# Mutations in a minibinder against a Yoonia outer membrane protein

The target was an outer membrane protein beta-barrel domain protein from Yoonia.

Target sequence: MKTLAAIVTALTLANPLHALDGYGALSGDYALPHEGSSDFLITVLGGVVTTGAPFAFGAEAELGLALGANGDFNTRRLRGVARYDFGTVTAFGAAGVDQFVYDNATDTGVSLGLGGELDLQGSMALRGEFIRSFIRDGDTENTTTTRLGLVYRF

Starting minibinder sequence: SEEKDKKRVKNGVKIQLKIAKEIAKEILKSGINESLIKRILEIIEALQEFVETEKFDEFVDFFFSL

This is the structural model for those sequences.
Amino acid sequence: MKTLAAIVTALTLANPLHALDGYGALSGDYALPHEGSSDFLITVLGGVVTTGAPFAFGAEAELGLALGANGDFNTRRLRGVARYDFGTVTAFGAAGVDQFVYDNATDTGVSLGLGGELDLQGSMALRGEFIRSFIRDGDTENTTTTRLGLVYRF
Amino acid sequence: SEEKDKKRVKNGVKIQLKIAKEIAKEILKSGINESLIKRILEIIEALQEFVETEKFDEFVDFFFSL
């Protein structure tokens, strides 16, 4: 019984008809290190969440690229995400690991994010998010990021 | 201080909304996907009003308590 149940569960989770919903986004980020200079980044992300409503969960990966002479670092994140669909608005929370990438160093930390998405037209939504990054390995001060972006849902 | 960080975050959001609004207005002049851009502008303007409210201040306070 336990072995058969495990096989059925694995086949159910591996079944491509239990599809994940994929999405991508392009955002502008305003990163604010504690008592440091602000930085602007352009961030691209991709994510997948379980199908279904109103609750879904999944993962996101992102790459942030510094803009202009004020940019001291690029960012990378891998986060778990939980979403709740209220209809025209979807709220979400995310948590995961962050990298702040400098020319000669990579600082590693964790982050918590809260945000929302507002439906636009078709598969597109406007996304806002607040992210706190807590550095665990390196000299980067804890950083708060405000994000505004466009999401395309596949 | 945390209160200084909260103020920087609030100002940062206002700056981002202003920049997004200016970009959307320039795209609107091009005529590309006019209905989408008008909806984006409506949302941005609503958010600009919201960020001046006590509810937004309360959200920022909550976010910094995490």

Nothing was tested in the laboratory, and all structures and effects on binding are model predictions.

## Ile15 to Val and Arg39 to Phe

Binder Ile15, in helix 1, grazed target Tyr30. Binder Arg39, in helix 2, packed against target Leu120 and hydrogen-bonded to the Asp119 backbone. The pair was predicted to impair binding. Val15 made no steady contact, and Phe39 kept the packing but lost the hydrogen bond, which its ring cannot donate. Binder Ser35 and Leu36 also lost contacts, suggesting that helix 2 had loosened.

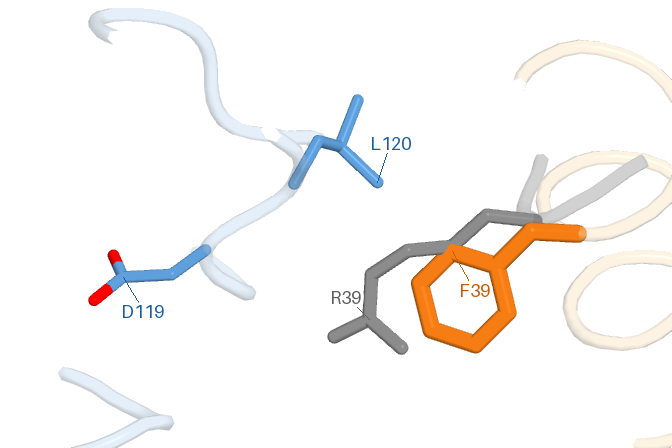
Arg39 to Phe beside target Asp119 and Leu120, with the old side chain gray, the new one orange and target residues blue. These views use one predicted model apiece and draw its polar contacts as dashes; the description keeps to bonds found in a majority of the models.

## Ser1 to Asp and Arg8 to Tyr

The backbone of Ser1 hydrogen-bonded to target Glu35. Arg8, in helix 1, lay against target Leu32 and hydrogen-bonded to the Pro33 and Gly36 backbones. A large loss was predicted, with no reliable placement of the binder. Tyrosine may not reproduce arginine's backbone bonds, and Asp1 may have repelled target Glu35.

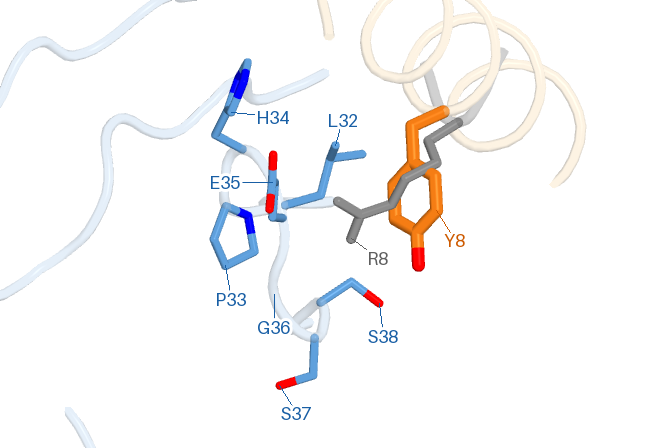
Arg8 to Tyr with target Leu32 through Ser38.

## Arg8 to Val and Phe64 to Trp

Alongside the mutation of Arg8, this variant enlarged Phe64 in helix 3, whose backbone hydrogen-bonded to target Arg132. The model predicted severely impaired binding and gave no trustworthy complex. Valine lacks arginine's reach and side-chain donors, although tryptophan's bulk could also have contributed.

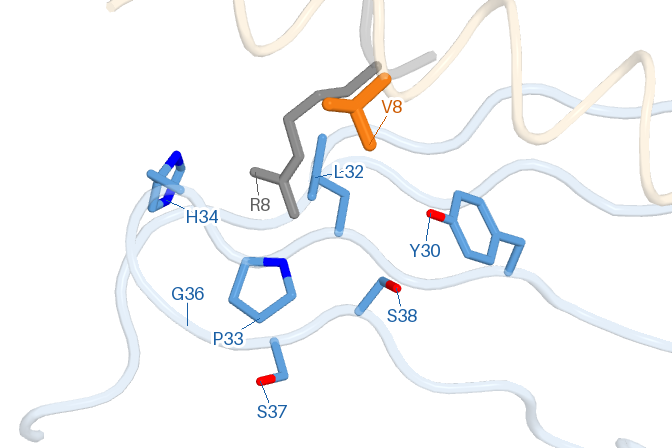
Arg8 to Val near target Leu32, Pro33 and Gly36.

## Phe64 to Trp and Leu66 to Gln

Phe64 bonded to target Arg132, and the terminal Leu66 rested on target Leu112 and Leu114. Replacing both brought a large predicted loss and an uncertain pose. Polar glutamine probably suited the leucine patch poorly, but its effect could not be separated from tryptophan's.

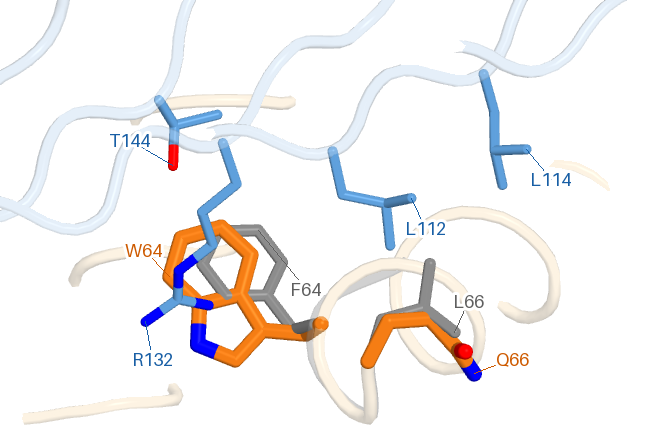
Phe64 to Trp and Leu66 to Gln with target Leu112, Leu114, Arg132 and Thr144.

## Arg8 to Leu and Leu17 to Ile

Arg8 held the target's Leu32 to Gly36 segment, while Leu17, further along helix 1, brushed target Leu148. The variant was predicted to impair binding greatly and could not be docked convincingly. Leucine could in principle preserve packing at position 8, but not the hydrogen bonds.

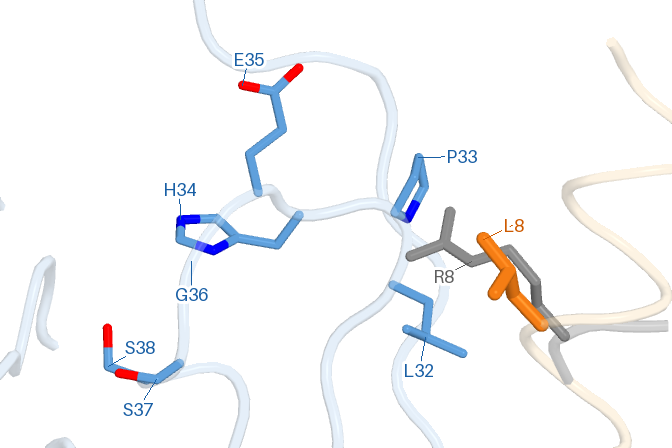
Arg8 to Leu beside target Leu32 through Ser38.

## Gln16 to His and Ser35 to Leu

Gln16, in helix 1, packed on target Tyr30 and Thr146 and hydrogen-bonded to the Gly28 backbone and to both backbone and side chain of Thr146. Ser35 hydrogen-bonded to target Gln121. The predicted loss was large, and no dependable pose emerged. Histidine may not match the geometry of glutamine's amide, and leucine has no hydroxyl to replace serine's.

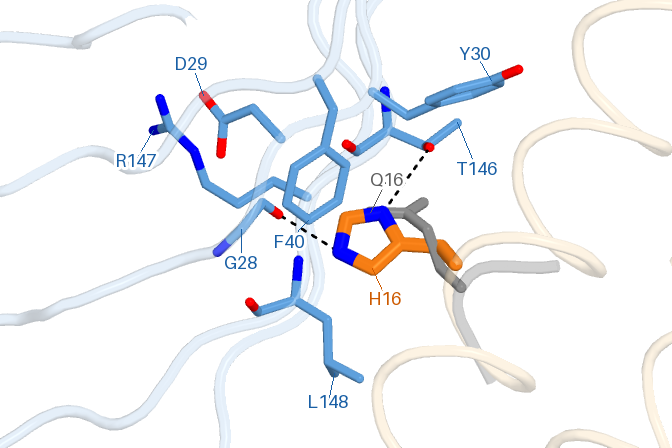
Gln16 to His among target Gly28, Tyr30 and Thr146.

## Ile15 to Leu and Phe63 to Ile

Ile15 lightly touched target Tyr30, and Phe63, in helix 3, packed against target Phe130, Ile131 and Arg132. Together the mutations gave a large predicted gain, and this variant became the working design.

Leu15 only grazed target Phe40. Ile63 kept target Phe130 and Arg132 and exchanged Ile131 for Leu114. Binder Phe64 gained packing on target Thr144, while binder Leu36 gained a backbone hydrogen bond to target Gln121 and left Met124. The smaller Ile63 may have let helix 3 seat better, though neither mutation was tried alone.

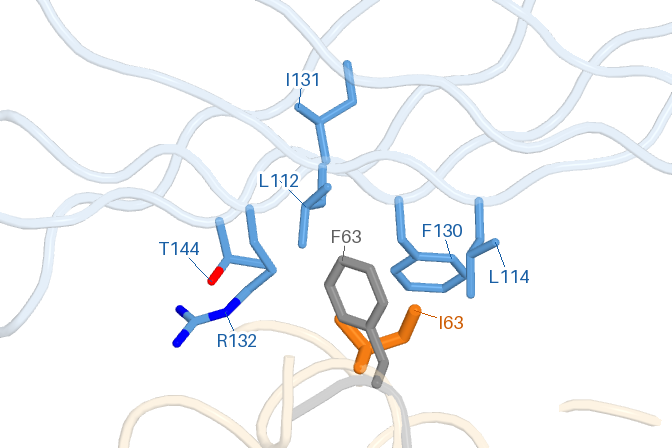
Phe63 to Ile with target Leu114, Phe130, Ile131 and Arg132.

## Val9 to Met and Phe64 to Leu

Val9, in helix 1, packed on target Phe130 and Thr144, and Phe64 on target Arg132 and Thr144. Relative to the working design, the pair was predicted to impair binding sharply. Met9 additionally reached target Thr146, but Leu64 had only a backbone hydrogen bond to Arg132. Binder Ile63 and Arg39 also lost packing. Added bulk at position 9 or removal of the ring may have unseated helix 3.

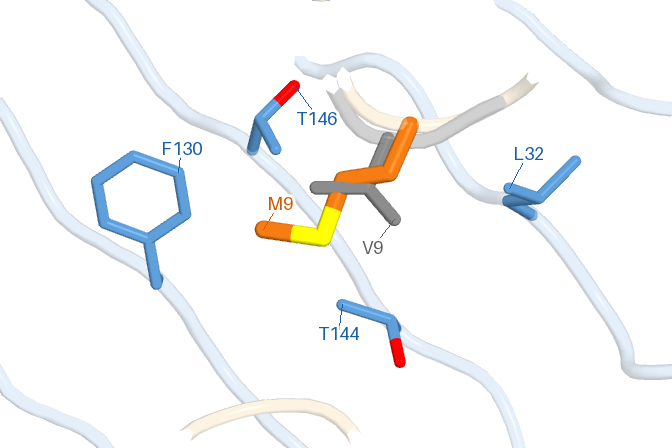
Val9 to Met near target Leu32, Phe130, Thr144 and Thr146.

## Arg8 to Leu and Leu17 to Phe

In the working design, Arg8 packed on target Leu32 and bonded to the Gly36 backbone, and Leu17 skimmed target Leu148. A large predicted loss followed, with the binder's position unresolved. Leu8 had now fared similarly with different partners, pointing toward the missing arginine without proving it responsible.

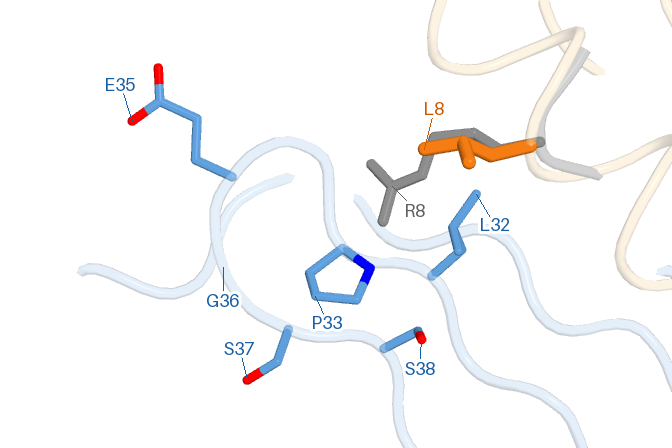
Arg8 to Leu with target Leu32, Pro33 and Gly36.

## Arg8 to Tyr and Gln16 to Leu

Arg8 and Gln16 tied helix 1 to the target backbone, at Gly36 and at Gly28 and Thr146 respectively. Changing both was predicted to impair binding heavily and left no credible pose. Leucine cannot supply the amide's hydrogen bonds, so both attachment points were probably compromised.

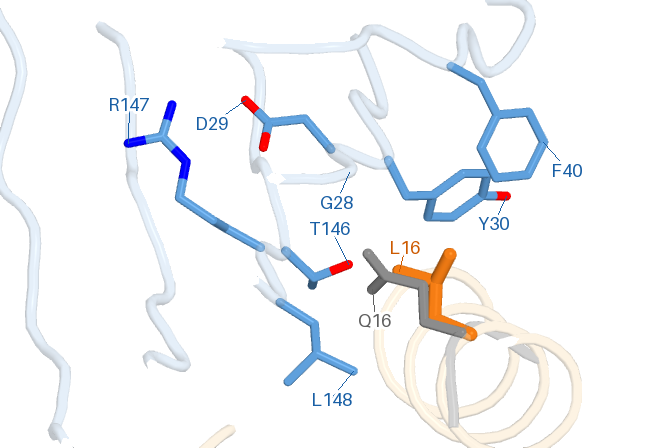
Gln16 to Leu, overlaid on the working design's pose, with target Gly28, Tyr30 and Thr146.

## Asn33 to Tyr and Phe56 to Val

Asn33, in the loop before helix 2, made marginal contact with target Gln121, and Phe56, in helix 3, packed on target Phe130. The outcome was a large predicted loss. Neither new residue touched the target steadily, and binder Ser1 lost its bond to target Glu35. Valine was probably too short to replace the aromatic contact.

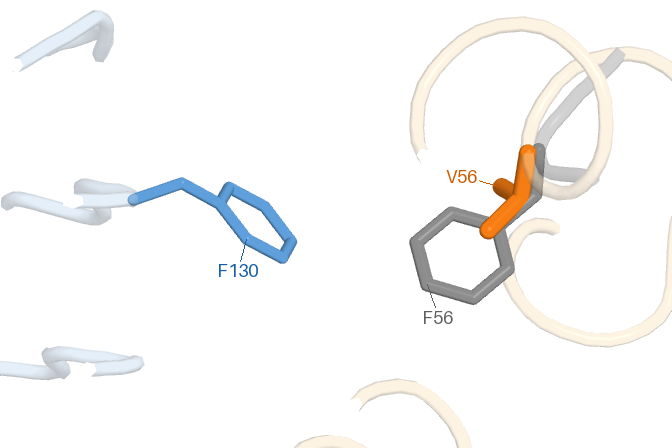
Phe56 to Val beside target Phe130.

## Arg8 to Asp and Phe56 to Asn

Arg8 contacted target Leu32 and Gly36, and Phe56 lay against target Phe130. These mutations were predicted to impair binding severely, and the modelled complex was unreliable. Aspartate cannot donate hydrogen bonds to backbone carbonyls, and small, polar asparagine likely covered target Phe130 poorly.

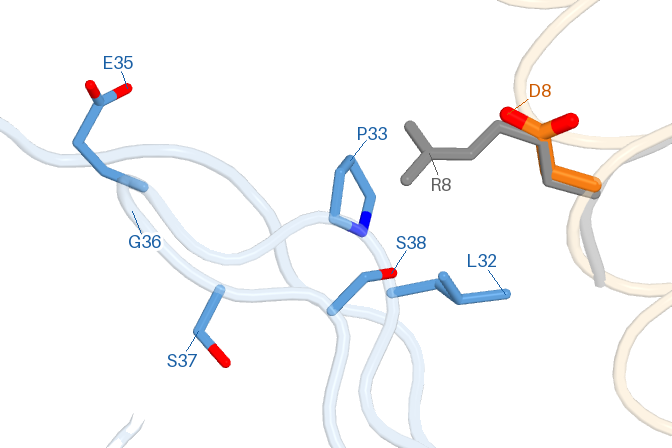
Arg8 to Asp near target Leu32, Pro33 and Gly36.

## Glu34 to Pro and Ile43 to Glu

In helix 2, Glu34 had no steady target contact, whereas Ile43 packed on target Leu118 and Leu126. The model predicted a loss. Pro34 likewise made no steady contact, and Glu43 retained only target Leu118. Binder Ile40 gained target Leu150, but binder Leu36 lost its bond to target Gln121. A charge among leucines was a plausible cause.

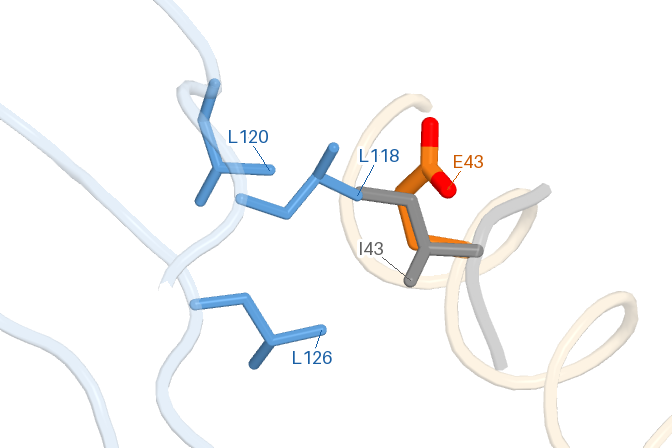
Ile43 to Glu with target Leu118, Leu120 and Leu126.

## Gln16 to Met and Leu36 to Met

Gln16 bridged target Gly28 and Thr146. Leu36, in helix 2, packed on target Leu120 and Gln121 and bonded to the latter through its backbone. Introducing the methionines produced a large predicted loss and no well-defined pose. Methionine approximates glutamine's length without its amide, suggesting that shape alone was insufficient at position 16.

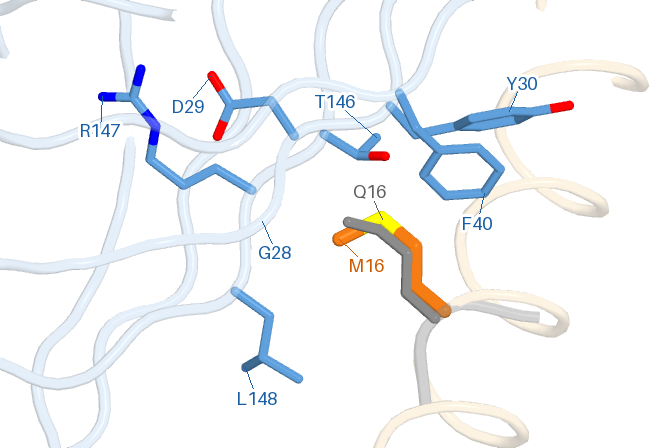
Gln16 to Met among target Gly28, Tyr30 and Thr146.

## Asp5 to Leu and Asn33 to Gly

Asp5, in helix 1, packed on and hydrogen-bonded to target His34, while Asn33 grazed target Gln121. This pair was predicted to impair binding greatly. Leu5 kept the packing without the bond, Gly33 made no steady contact, and binder Ser1 lost its bond to target Glu35. The target loop may need a polar partner, though glycine could also have loosened the binder.

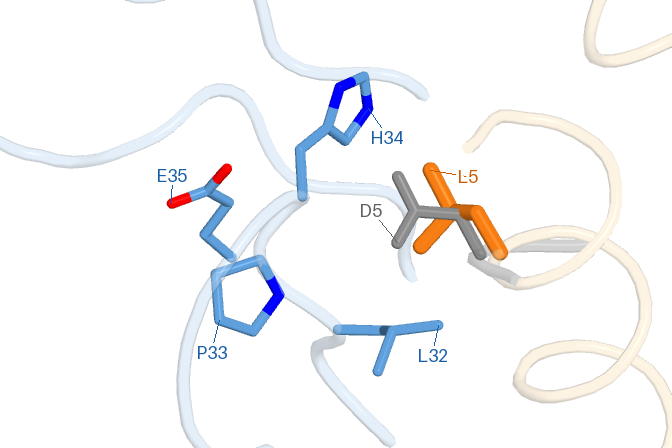
Asp5 to Leu beside target Leu32, Pro33, His34 and Glu35.

## Arg8 to Lys and Leu17 to Ile

Arg8 engaged target Leu32 and Gly36, and Leu17 lay at the edge of target Leu148. The predicted loss was large. Lys8 bonded to the target Pro33 backbone instead and lost the Leu32 packing. Ile17 had no steady contact, and binder Phe56 and Phe64 lost packing on target Phe130 and Thr144 respectively. Positive charge alone seemed insufficient at position 8, although Ile17 may have shared responsibility.

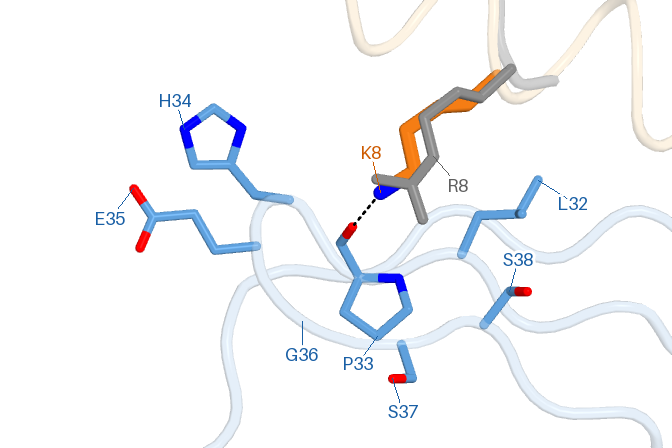
Arg8 to Lys with target Leu32 through Ser38.

## Val9 to Ala and Ile43 to Val

Val9 packed against target Phe130 and Thr144, and Ile43 against target Leu118 and Leu126. Shortening both was predicted to improve binding, and the mutations were carried into the working design.

Ala9 only brushed target Leu32, Phe130 and Thr146, while Val43 kept its leucines and added target Leu120. Binder Leu17, Leu47 and Phe59 gained packing on target Leu148, Leu118 and Leu114 respectively, though binder Ser1 lost its bond to target Glu35. Smaller nonpolar side chains may have let the helices settle closer.

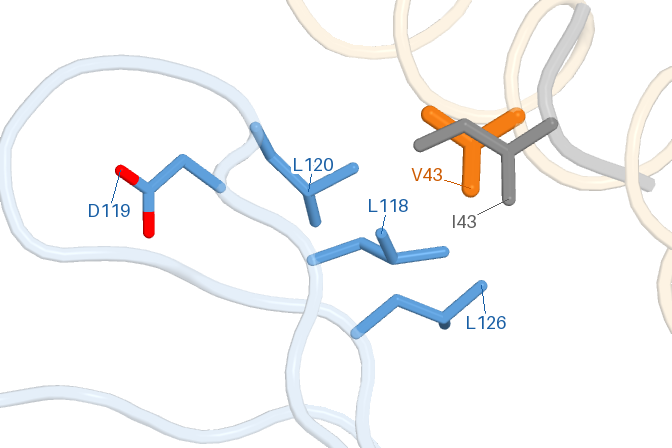
Ile43 to Val with target Leu118, Asp119, Leu120 and Leu126.

## Gly12 to His and Phe64 to Ser

Gly12, in helix 1, lightly touched target Tyr30 and Thr146. Phe64 packed on target Arg132 and Thr144 and bonded to Arg132 through its backbone. The variant incurred a large predicted loss and could not be placed reliably. Histidine may have crowded the space left by glycine, while serine removed the ring's packing surface.

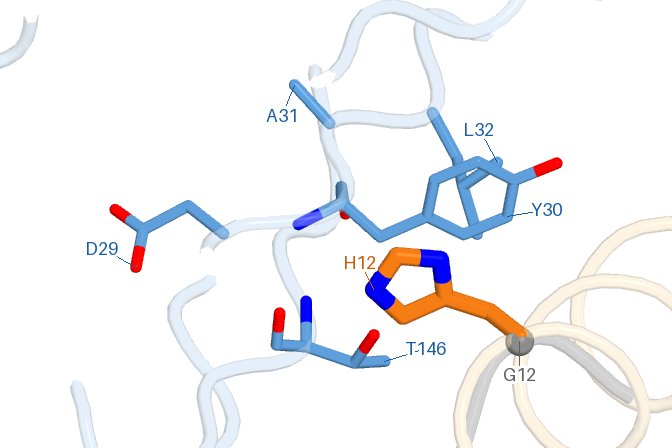
Gly12 to His, overlaid on the working design's pose, with target Tyr30, Leu32 and Thr146.

## The final design

The best design carried Val9 to Ala, Ile15 to Leu, Ile43 to Val and Phe63 to Ile. It showed a large predicted gain over the start, with a confidently modelled interface.

Final sequence: SEEKDKKRAKNGVKLQLKIAKEIAKEILKSGINESLIKRILEVIEALQEFVETEKFDEFVDFIFSL

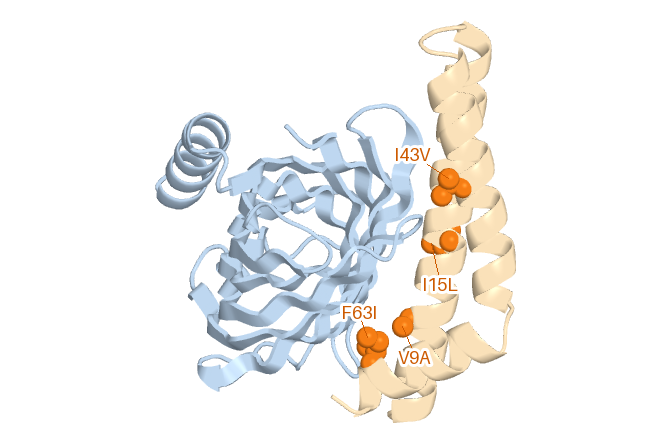
The final complex, with the target pale blue, the binder pale orange and side chains that differ from the start as orange spheres.

## What the target wants from a binder

Because mutations came in pairs, the preferences at single positions are inferences. The predictions favored polar anchors on helix 1: Asp5 for target His34, Arg8 for the Pro33 and Gly36 backbones, and Gln16 for Gly28 and Thr146. Every variant replacing Arg8 or Gln16 brought a large predicted loss. On helix 2, they favored keeping Ser35 for target Gln121 and Arg39 for the Asp119 backbone.

The remaining interface was mostly nonpolar. Binder Leu36, Ile40, Val43 and Leu47 covered the target's Leu118 to Leu126 region, and binder Val13 and Leu17 met target Phe130 and Leu148 respectively. Binder Phe56, Phe59, Phe62, Ile63 and Leu66 spread over target Leu112, Leu114 and Phe130, with binder Phe64 on target Arg132 and Thr144.

The predictions favored small residues at binder positions 9 and 12, compact branched ones at 43 and 63, and phenylalanine at 56 and 64. They argued against trading the polar anchors for hydrophobic residues, placing charged or polar groups on the leucine patches, and adding bulk where helix 1 lay close to the target.